# Reading a minibinder's interface with ComR, swap by swap

The binder covers a mostly helical surface of its target, where nonpolar and aromatic side chains lie alongside charged ones and a short stretch of loop. That target is ComR, an HTH-type transcriptional repressor from Pseudomonadota, and the binder is a 66-residue miniprotein.

Target sequence: MSRPREFDVEEVLDKAVETFWSKGYEATSIQDLVENMGIHRGSLYAAFGDKQRLFLTVLDRYRKVVVRKLLDILDTDASGKAAIRHFFATVIEHVITGGPLRGCLVTNSAVERGLSDPDTAKKVSLCVAQLEDGFYKALLRDQSTCELDNQRDLRALARYLTCNLQGLLVIGKIRSDPLQALE

Starting binder: MDDLKEIIKEAKETGNPHAGVVFFSYKEYAKSKGKDNVTLDDIIDGMLENLEKMSDDEIEKLIKEN

In silico complex, binder last:
């Protein structure tokens, strides 16, 4: 029989996001999740299945909240170039100055599990595709206003920006100062 | 420097095949400006300069080779 008062799934998931984001998949135990999420072990299994299924749900939550906020930056400025600049400045600030050196959950998950878990690879690919499309739309705005040559291949440019993003996030995860790492 | 190349190679092997684009972009920009210190704005400026100056074919080649 379920408890009379159900926990808030989104609030509990956000705590799971923080746990996996800081510790990674392999290093996170069920006990870590129970403690940080503030629910009983039985409730975790009943609501989310096992650690793997919870992790995939966490990746979806991260995409819908964190990745979405980054995509909103790309949509905000009428100038696509300005939006892209603000996007990268925000990302770099979070990597360099924004608390624990935990990087990006999507990128971290790609590195840790992308070759070993096809379901993780699919979730990562979706996030990457959404970010690439965000860059594409920003570039399209500049092309529409003649700020960018209308002969340029916007998909190639969007892929280039996406590659830069992923590389920066990997470097930022591994080094405390990505500028020093480039030296 | 060799540490960064090794990290990028490892990332490519584990599912982030495009990390080398970052390394190329920042190194070429820093060299072109004669700078020893690369700031946050320099990283962004270098990336945007390459986007404007490199042909689409050069960009595709860079992505595929890294």
């Amino acid at each position: 029989m379920s408890r009379p008062r159900e926990f808030d799934v989104e609030e509990v998931l956000d705590k799971a996001v923080e746990t996996f984001w800081s510790k990674g998949y392999e290093a996170t135990s069920i006990q870590d999740l129970v403690e940080n999420m503030g629910i009983h072990r039985g409730s975790l299994y009943a609501a989310f299945g096992d650690k793997q299924r919870l992790f995939l749900t966490v990746l979806d939550r991260y995409r819908k909240v964190v990745v979405r906020k980054l995509l909103d930056i790309l949509d905000t400025d009428a100038s696509g170039k300005a939006a892209i600049r603000h996007f990268f400045a925000t990302v770099i600030e979070h990597v360099i100055t924004g608390g624990p050196l935990r990087g990006c959950l999507v990128t971290n998950s790609a590195v840790e599990r992308g070759l070993s878990d096809p379901d993780t690879a699919k979730k990562v690919s979706l996030c990457v595709a959404q970010l690439e499309d965000g860059f594409y739309k920003a570039l399209l705005r500049d092309q529409s206003t003649c700020e960018l040559d209308n002969q340029r291949d916007l998909r190639a440019l969007a892929r280039y920006l996406t590659c830069n993003l992923q590389g920066l996030l990997v470097i930022g995860k591994i080094r405390s100062d990505p500028l020093q790492a480039l030296e | 420097m060799d540490d960064l190349k090794e990290i990028i190679k490892e990332a490519k092997e584990t599912g982030n095949p495009h990390a080398g684009v970052v390394f190329f972009s920042y190194k070429e920009y820093a060299k072109s400006k004669g700078k020893d210190n690369v700031t946050l704005d320099d990283i962004i400026d270098g990336m945007l300069e390459n986007l404007e100056k490199m042909s689409d074919d050069e960009i595709e080649k860079l992505i595929k080779e890294n």

Every structure and outcome here is computed, and nothing is measured in a lab. Swaps are always in the binder, and each mutant is compared with the parent, the best design so far.

## 1. M54S+L62F

Problem: Binder Met54 hydrogen-bonds through backbone to target Arg152, and binder Leu62 rests on target Tyr160. What does M54S+L62F do?

Solution: Predicted binding is about unchanged, and the parent stays. Ser54 keeps the backbone bond, which probably needs no particular side chain, and Phe62 still meets Tyr160. Added contacts elsewhere, including binder Phe23 on target Ile171, bring no clear gain.

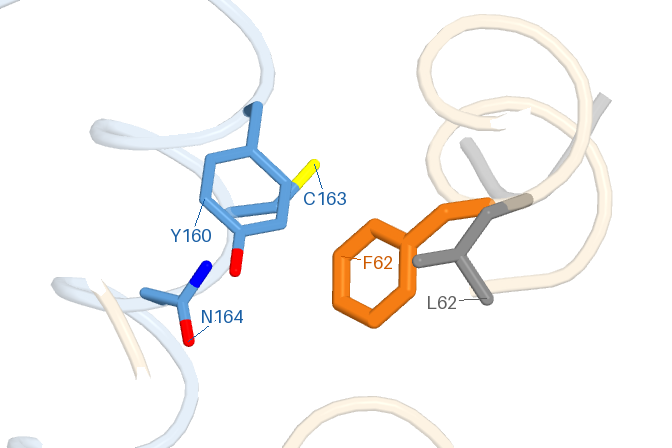
L62F near Tyr160, Cys163 and Asn164, with the old side chain gray, the new one orange and target residues blue. In every panel, a dashed line is a polar contact in that particular model; some don't hold up in repeat predictions, and the text doesn't count them.

## 2. Y26N+M47I+S55Q

Problem: Binder Tyr26 lies against target Leu182, and binder Ser55 grazes target Arg152. The binder's Met47 contacts the target's Phe88, Tyr160, Leu161 and Asn164. How does Y26N+M47I+S55Q fare?

Solution: The modelled interface deteriorates, with no reliable placement of the binder. Losing the Tyr26 ring may cost packing, but the three swaps cannot be separated.

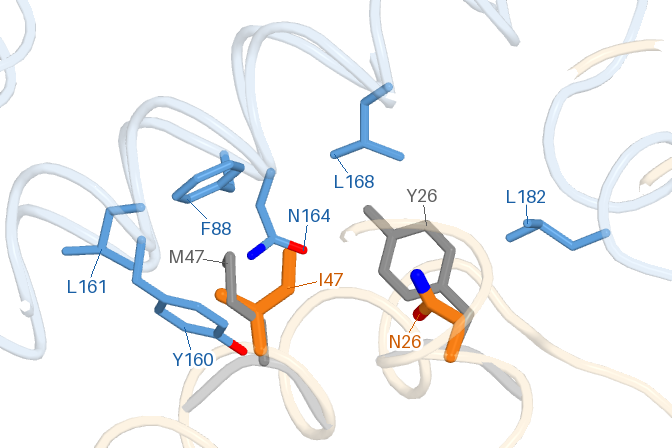
M47I and Y26N, with target Phe88, Tyr160, Asn164 and Leu182.

## 3. I7D+V38W

Problem: Binder Ile7 just reaches target Arg175, and binder Val38 skims target Leu179 and Glu183. Does I7D+V38W matter?

Solution: Predicted binding holds level, so neither swap is kept. Asp7 forms a salt bridge with Arg175, while Trp38 finds no lasting partner. An exposed charge pair may gain little because water competes for both charges.

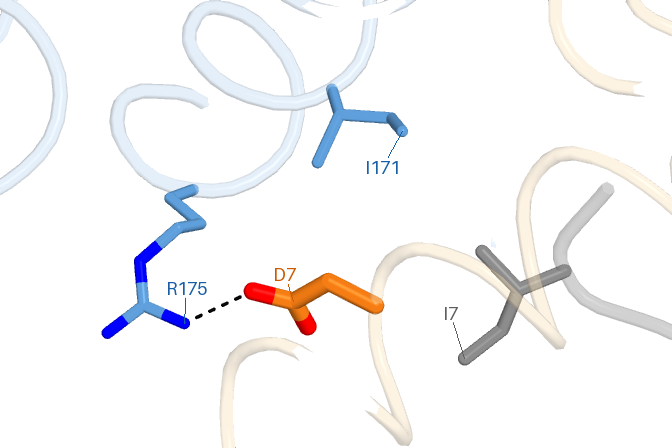
I7D beside target Ile171 and Arg175.

## 4. G46Q+S55T+L62H

Problem: Binder Gly46 and Ser55 lightly touch target Tyr160 and Arg152, respectively, and binder Leu62 leans on Tyr160. What follows from G46Q+S55T+L62H?

Solution: This mutant is a poorer predicted binder, and its position is uncertain. Histidine may be too polar a neighbor for the tyrosine, or glutamine may crowd the space that glycine leaves.

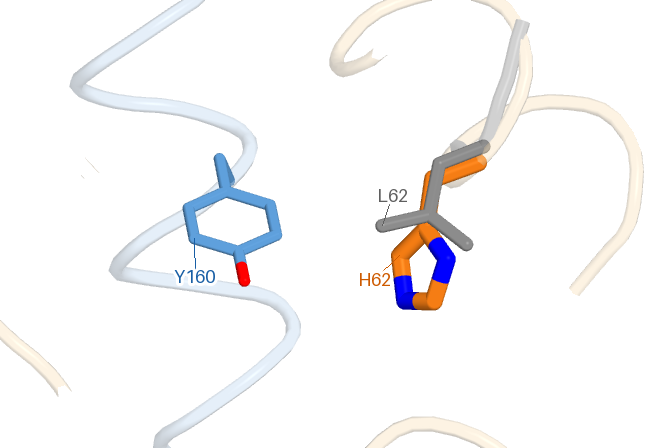
L62H next to target Tyr160.

## 5. L4R+L62N

Problem: Binder Leu4 brushes target Leu182, while binder Leu62 sits against target Tyr160. What is the effect of L4R+L62N?

Solution: The pair is predicted to diminish binding, and no dependable arrangement emerges. Both swaps make a leucine polar, so either could weaken packing against the target or within the binder.

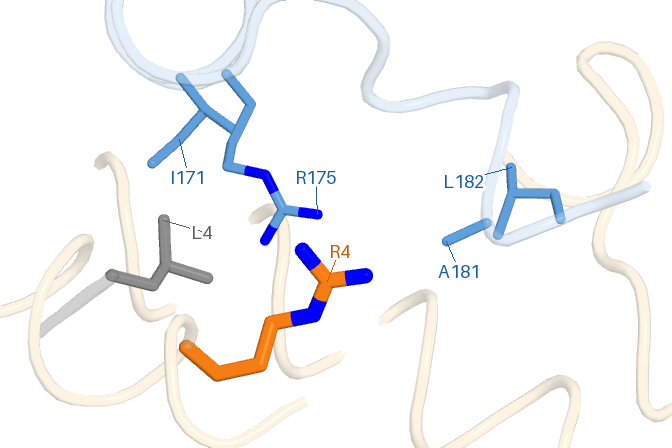
L4R with target Ile171, Arg175 and Leu182.

## 6. L51D

Problem: Binder Leu51, in helix 3, nestles against target Leu157, Tyr160 and Leu161 and makes a backbone hydrogen bond to target Arg152. What happens with L51D?

Solution: The modelled interface deteriorates sharply, and the binder has no convincing position. This lone swap shows that the site matters. Aspartate probably removes hydrophobic packing and forces a charge among nonpolar groups.

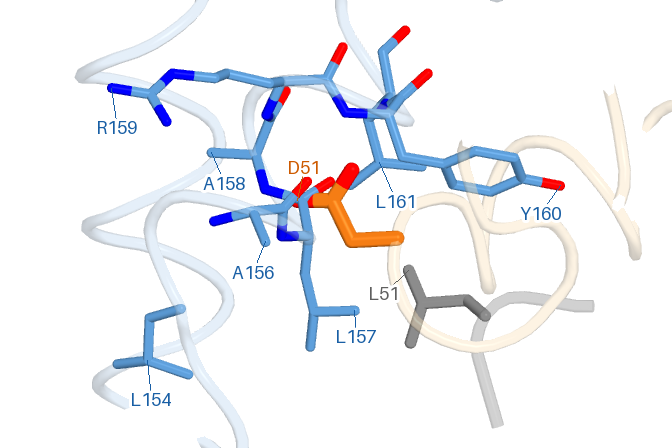
L51D among target Leu157, Tyr160 and Leu161.

## 7. L48F+L51K+E60Q

Problem: Binder Leu48 lies along target Lys81 and Arg85, and binder Leu51 fills the patch by target Leu157. Binder Glu60 touches target Ala156, near the like charge of target Asp153. How does L48F+L51K+E60Q compare?

Solution: It is a much poorer predicted binder, without a trustworthy model of the complex. Any relief of repulsion at position 60 is hidden. Another charge at 51 is the likeliest cause, though it is not isolated here.

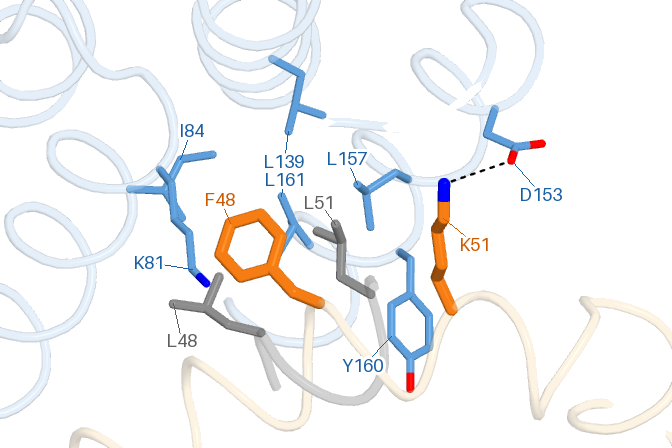
L51K and L48F, with target Lys81, Leu157, Tyr160 and Leu161.

## 8. V22L

Problem: Binder Val22, in helix 2, touches target Asn164 and Gly167. What does the extra carbon of V22L do?

Solution: The swap is predicted to boost binding, and this mutant becomes the parent. Leu22 touches Asn164 but no longer Gly167, and binder Met47 loses target Leu161, so the contacts do not explain the gain. Leucine may fill the space better or stabilize the helix more than valine does.

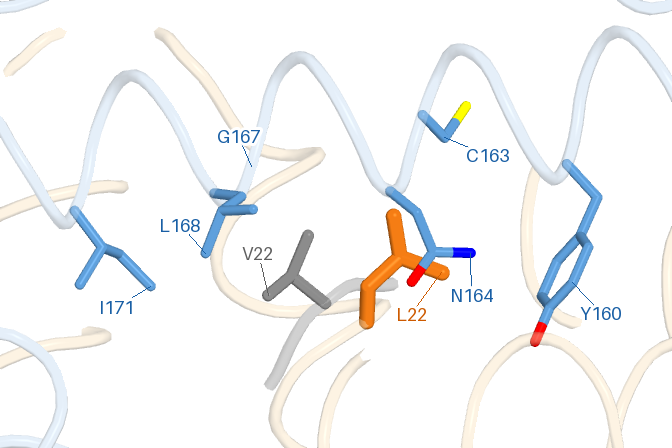
V22L facing target Asn164, Gly167, Leu168 and Ile171.

## 9. L48D+L51F

Problem: Binder Leu48 rests on target Lys81 and Arg85, and binder Leu51 now meets target Leu139, Leu157 and Leu161. What comes of L48D+L51F?

Solution: Predicted binding falls steeply, leaving the binder's placement unresolved. Phenylalanine is nonpolar but may be too bulky at 51. Aspartate at 48 could pair with the positive charges, yet gives up packing along their carbon chains. Either swap may be responsible.

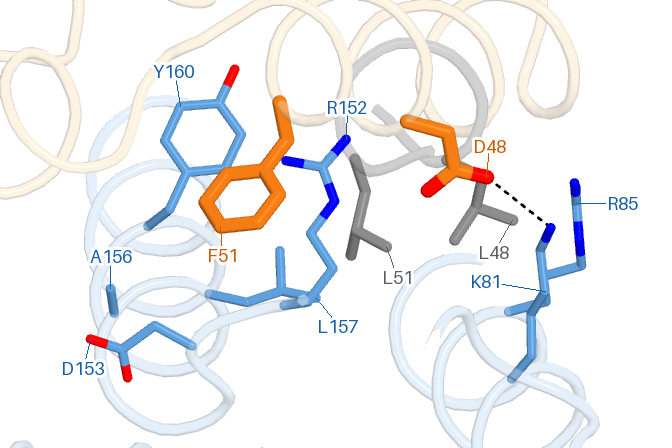
L51F and L48D, with target Lys81, Arg85, Leu157 and Tyr160.

## 10. M1S+T14E

Problem: Binder Met1 contacts target Leu182 and Glu183, and binder Thr14 only skims target Ile174. Does M1S+T14E change anything?

Solution: The modelled interface is about as good as before, and the parent stands. Neither new residue holds on to the target, while binder Met47 picks up target Tyr160 and Leu161. The lost edge contacts probably contribute little.

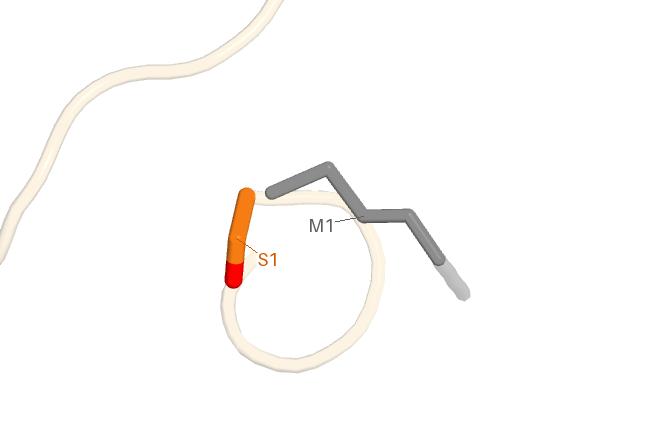
M1S, with no target residue near enough to be drawn.

## 11. A19L+I44E

Problem: Binder Ala19 grazes target Gly167, and binder Ile44 sits among target Arg85, Phe88, Ala89 and Ile92. How does A19L+I44E turn out?

Solution: These swaps are predicted to diminish binding greatly, and no credible pose results. Despite the nearby arginine, glutamate probably suits this largely nonpolar patch badly. Crowding by Leu19 could also contribute.

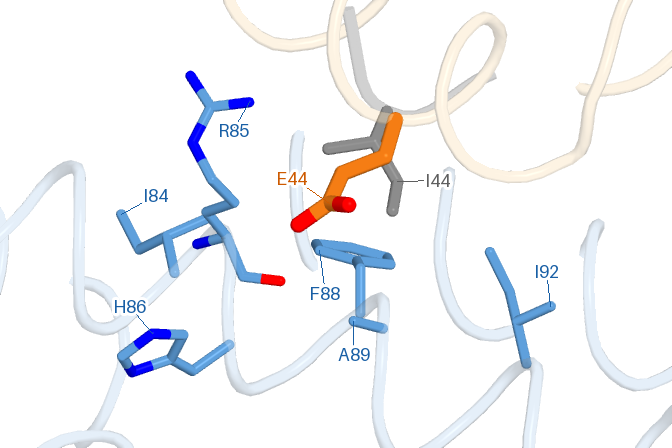
I44E beside target Arg85, Phe88, Ala89 and Ile92.

## 12. L40N+D45T

Problem: Binder Leu40 touches target Ile92, and binder Asp45 forms a salt bridge with target Arg85. What does L40N+D45T bring?

Solution: Predicted binding hardly moves, and the swaps are dropped. Asn40 still reaches Ile92, Thr45 hydrogen-bonds to Arg85, and binder Asp41 takes over the salt bridge, which may make up for the lost charge.

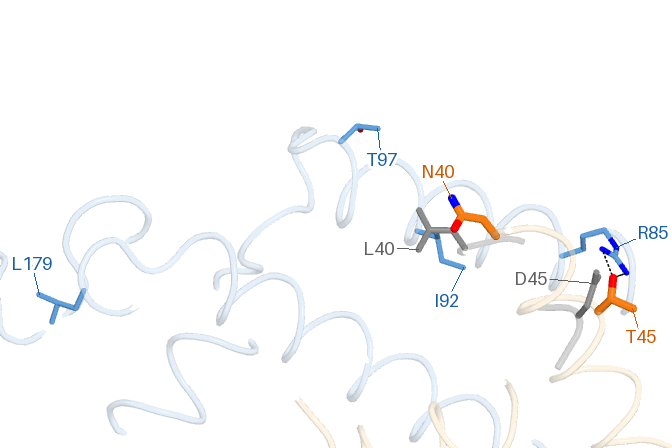
L40N and D45T, with target Arg85 and Ile92.

## 13. E10D+L48R+L62Y

Problem: Binder Glu10 pairs with target Arg175. The binder's Leu48 lies on target Lys81 and Arg85, and its Leu62 on target Tyr160. Where does E10D+L48R+L62Y lead?

Solution: The result is a far poorer predicted binder that cannot be placed with confidence. Arg48 would face two positive charges, making repulsion plausible, though the shorter acid at 10 or the added hydroxyl at 62 may share the blame.

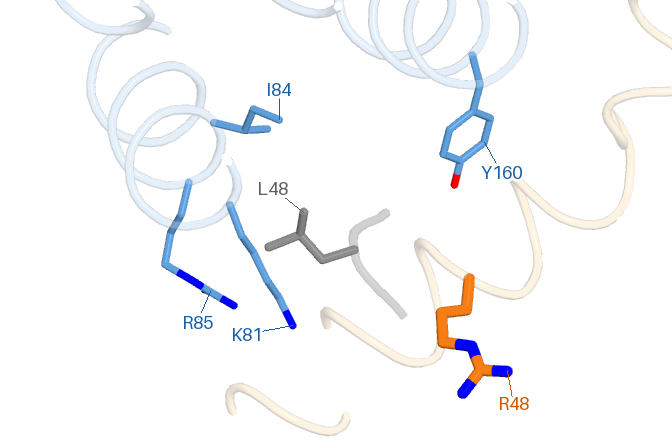
L48R near target Lys81, Ile84 and Arg85.

## 14. D41S+M47I

Problem: Binder Asp41 has no persistent target contact. Binder Met47 touches target Phe88 and Asn164, with a backbone hydrogen bond to target Tyr160. What about D41S+M47I?

Solution: The modelled interface improves, and both swaps join the parent. Ile47 keeps those contacts and also presses on Tyr160, while Ser41 stays clear of the target. The more rigid, branched side chain may fit better, though neither swap is tested alone. Mutant 2 also carries M47I, so its loss probably reflects the other swaps or the earlier parent.

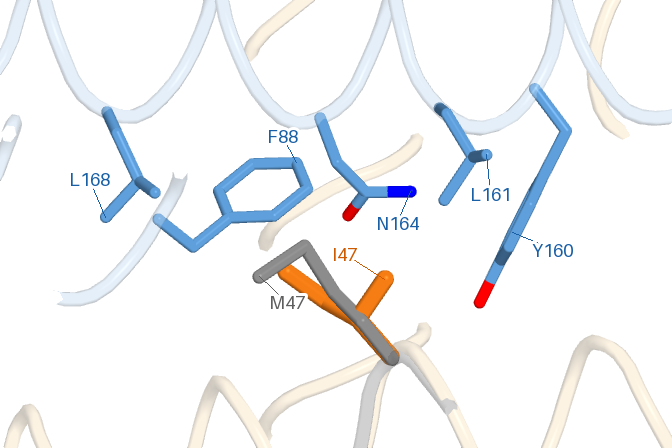
M47I among target Phe88, Tyr160, Leu161 and Asn164.

## 15. L40V+D56E+E60K

Problem: Binder Leu40 meets target Ile92, and binder Glu60 touches target Ala156 near target Asp153. Binder Asp56 packs against the target loop, with a salt bridge to Arg152 and a hydrogen bond to the Asp153 backbone. How does L40V+D56E+E60K do?

Solution: The combination is predicted to diminish binding. Val40 retains Ile92, but Glu56 loses both polar bonds, and Lys60 only grazes Asp153 despite its opposite charge. Aspartate's shorter reach probably suits this loop, although the swaps are not separated.

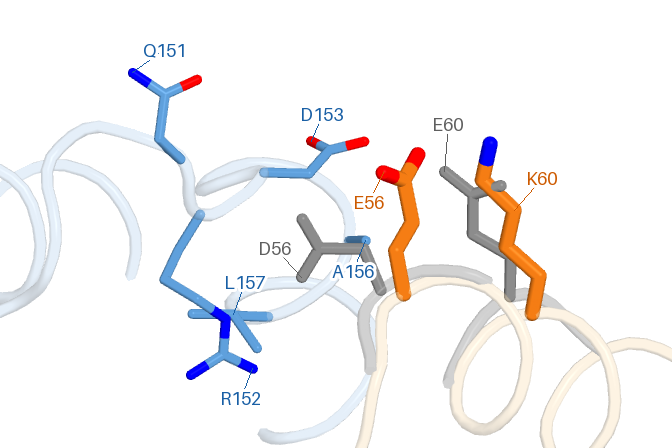
D56E and E60K, with target Arg152, Asp153 and Ala156.

## 16. M1S+S25N+I43L

Problem: In this parent, binder Met1 and Ile43 make no lasting target contact, and binder Ser25 hydrogen-bonds to target Tyr160 and Asn164. What is the effect of M1S+S25N+I43L?

Solution: This mutant is a better predicted binder and becomes the parent. Asn25 keeps both hydrogen bonds and adds packing on Tyr160, Leu43 lightly touches target Leu168, and Ser1 stays free. The fuller contact at 25 may help, but credit belongs to the group.

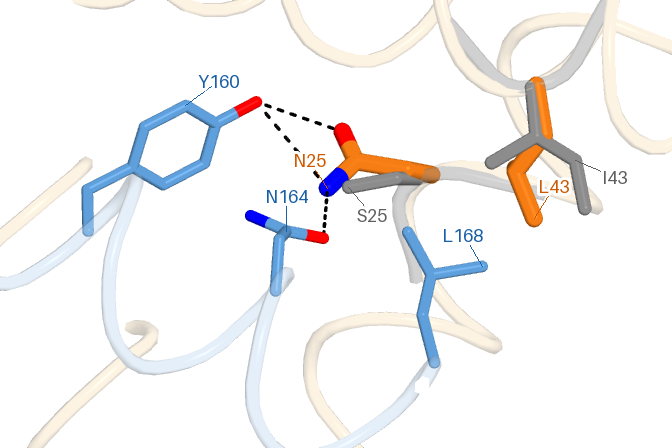
S25N and I43L, with target Tyr160, Asn164 and Leu168.

## What this target wants from a binder

The best design is mutant 16, carrying M1S+V22L+S25N+D41S+I43L+M47I. It is a far better predicted binder than the start, with a confidently modelled interface.

Final binder: SDDLKEIIKEAKETGNPHAGVLFFNYKEYAKSKGKDNVTLSDLIDGILENLEKMSDDEIEKLIKEN

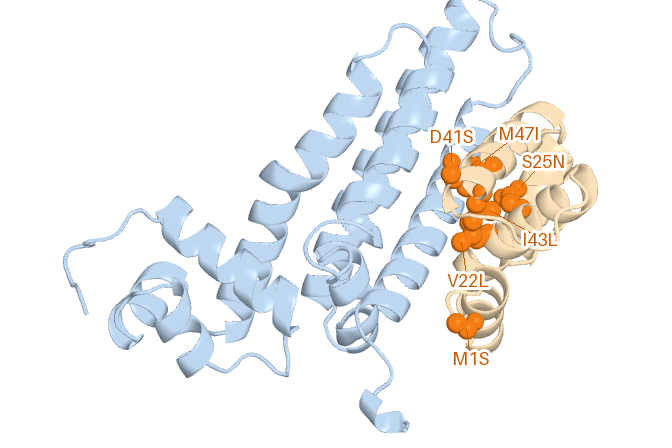
The final complex, with the target pale blue, the binder pale orange and the changed side chains as orange spheres.

The predictions favor nonpolar side chains around target Tyr160, supplied by binder Val21, Ile47, Leu51, Ile59, Leu62 and Ile63. Leucine at 51 has the clearest support, since every mutant replacing it is a much poorer predicted binder. Binder Leu22, the only gain isolated, finishes against target Gly167, Leu168 and Ile171. Binder Ile44 covers the patch at target Phe88 and Ile92, while binder Leu48 lies along target Arg85.

Polar groups are favored where they have well-placed partners: binder Asn25 with target Tyr160 and Asn164, and binder Asp56 with the target's Arg152–Asp153 loop. Binder positions 1, 7, 14, 38, 45 and 54 appear more forgiving.

The predictions argue against charge at binder position 51. Less certainly, because those swaps come in groups, they disfavor charge at 44 or 48, extra bulk at 51, polar groups at 62 and a longer acid at 56.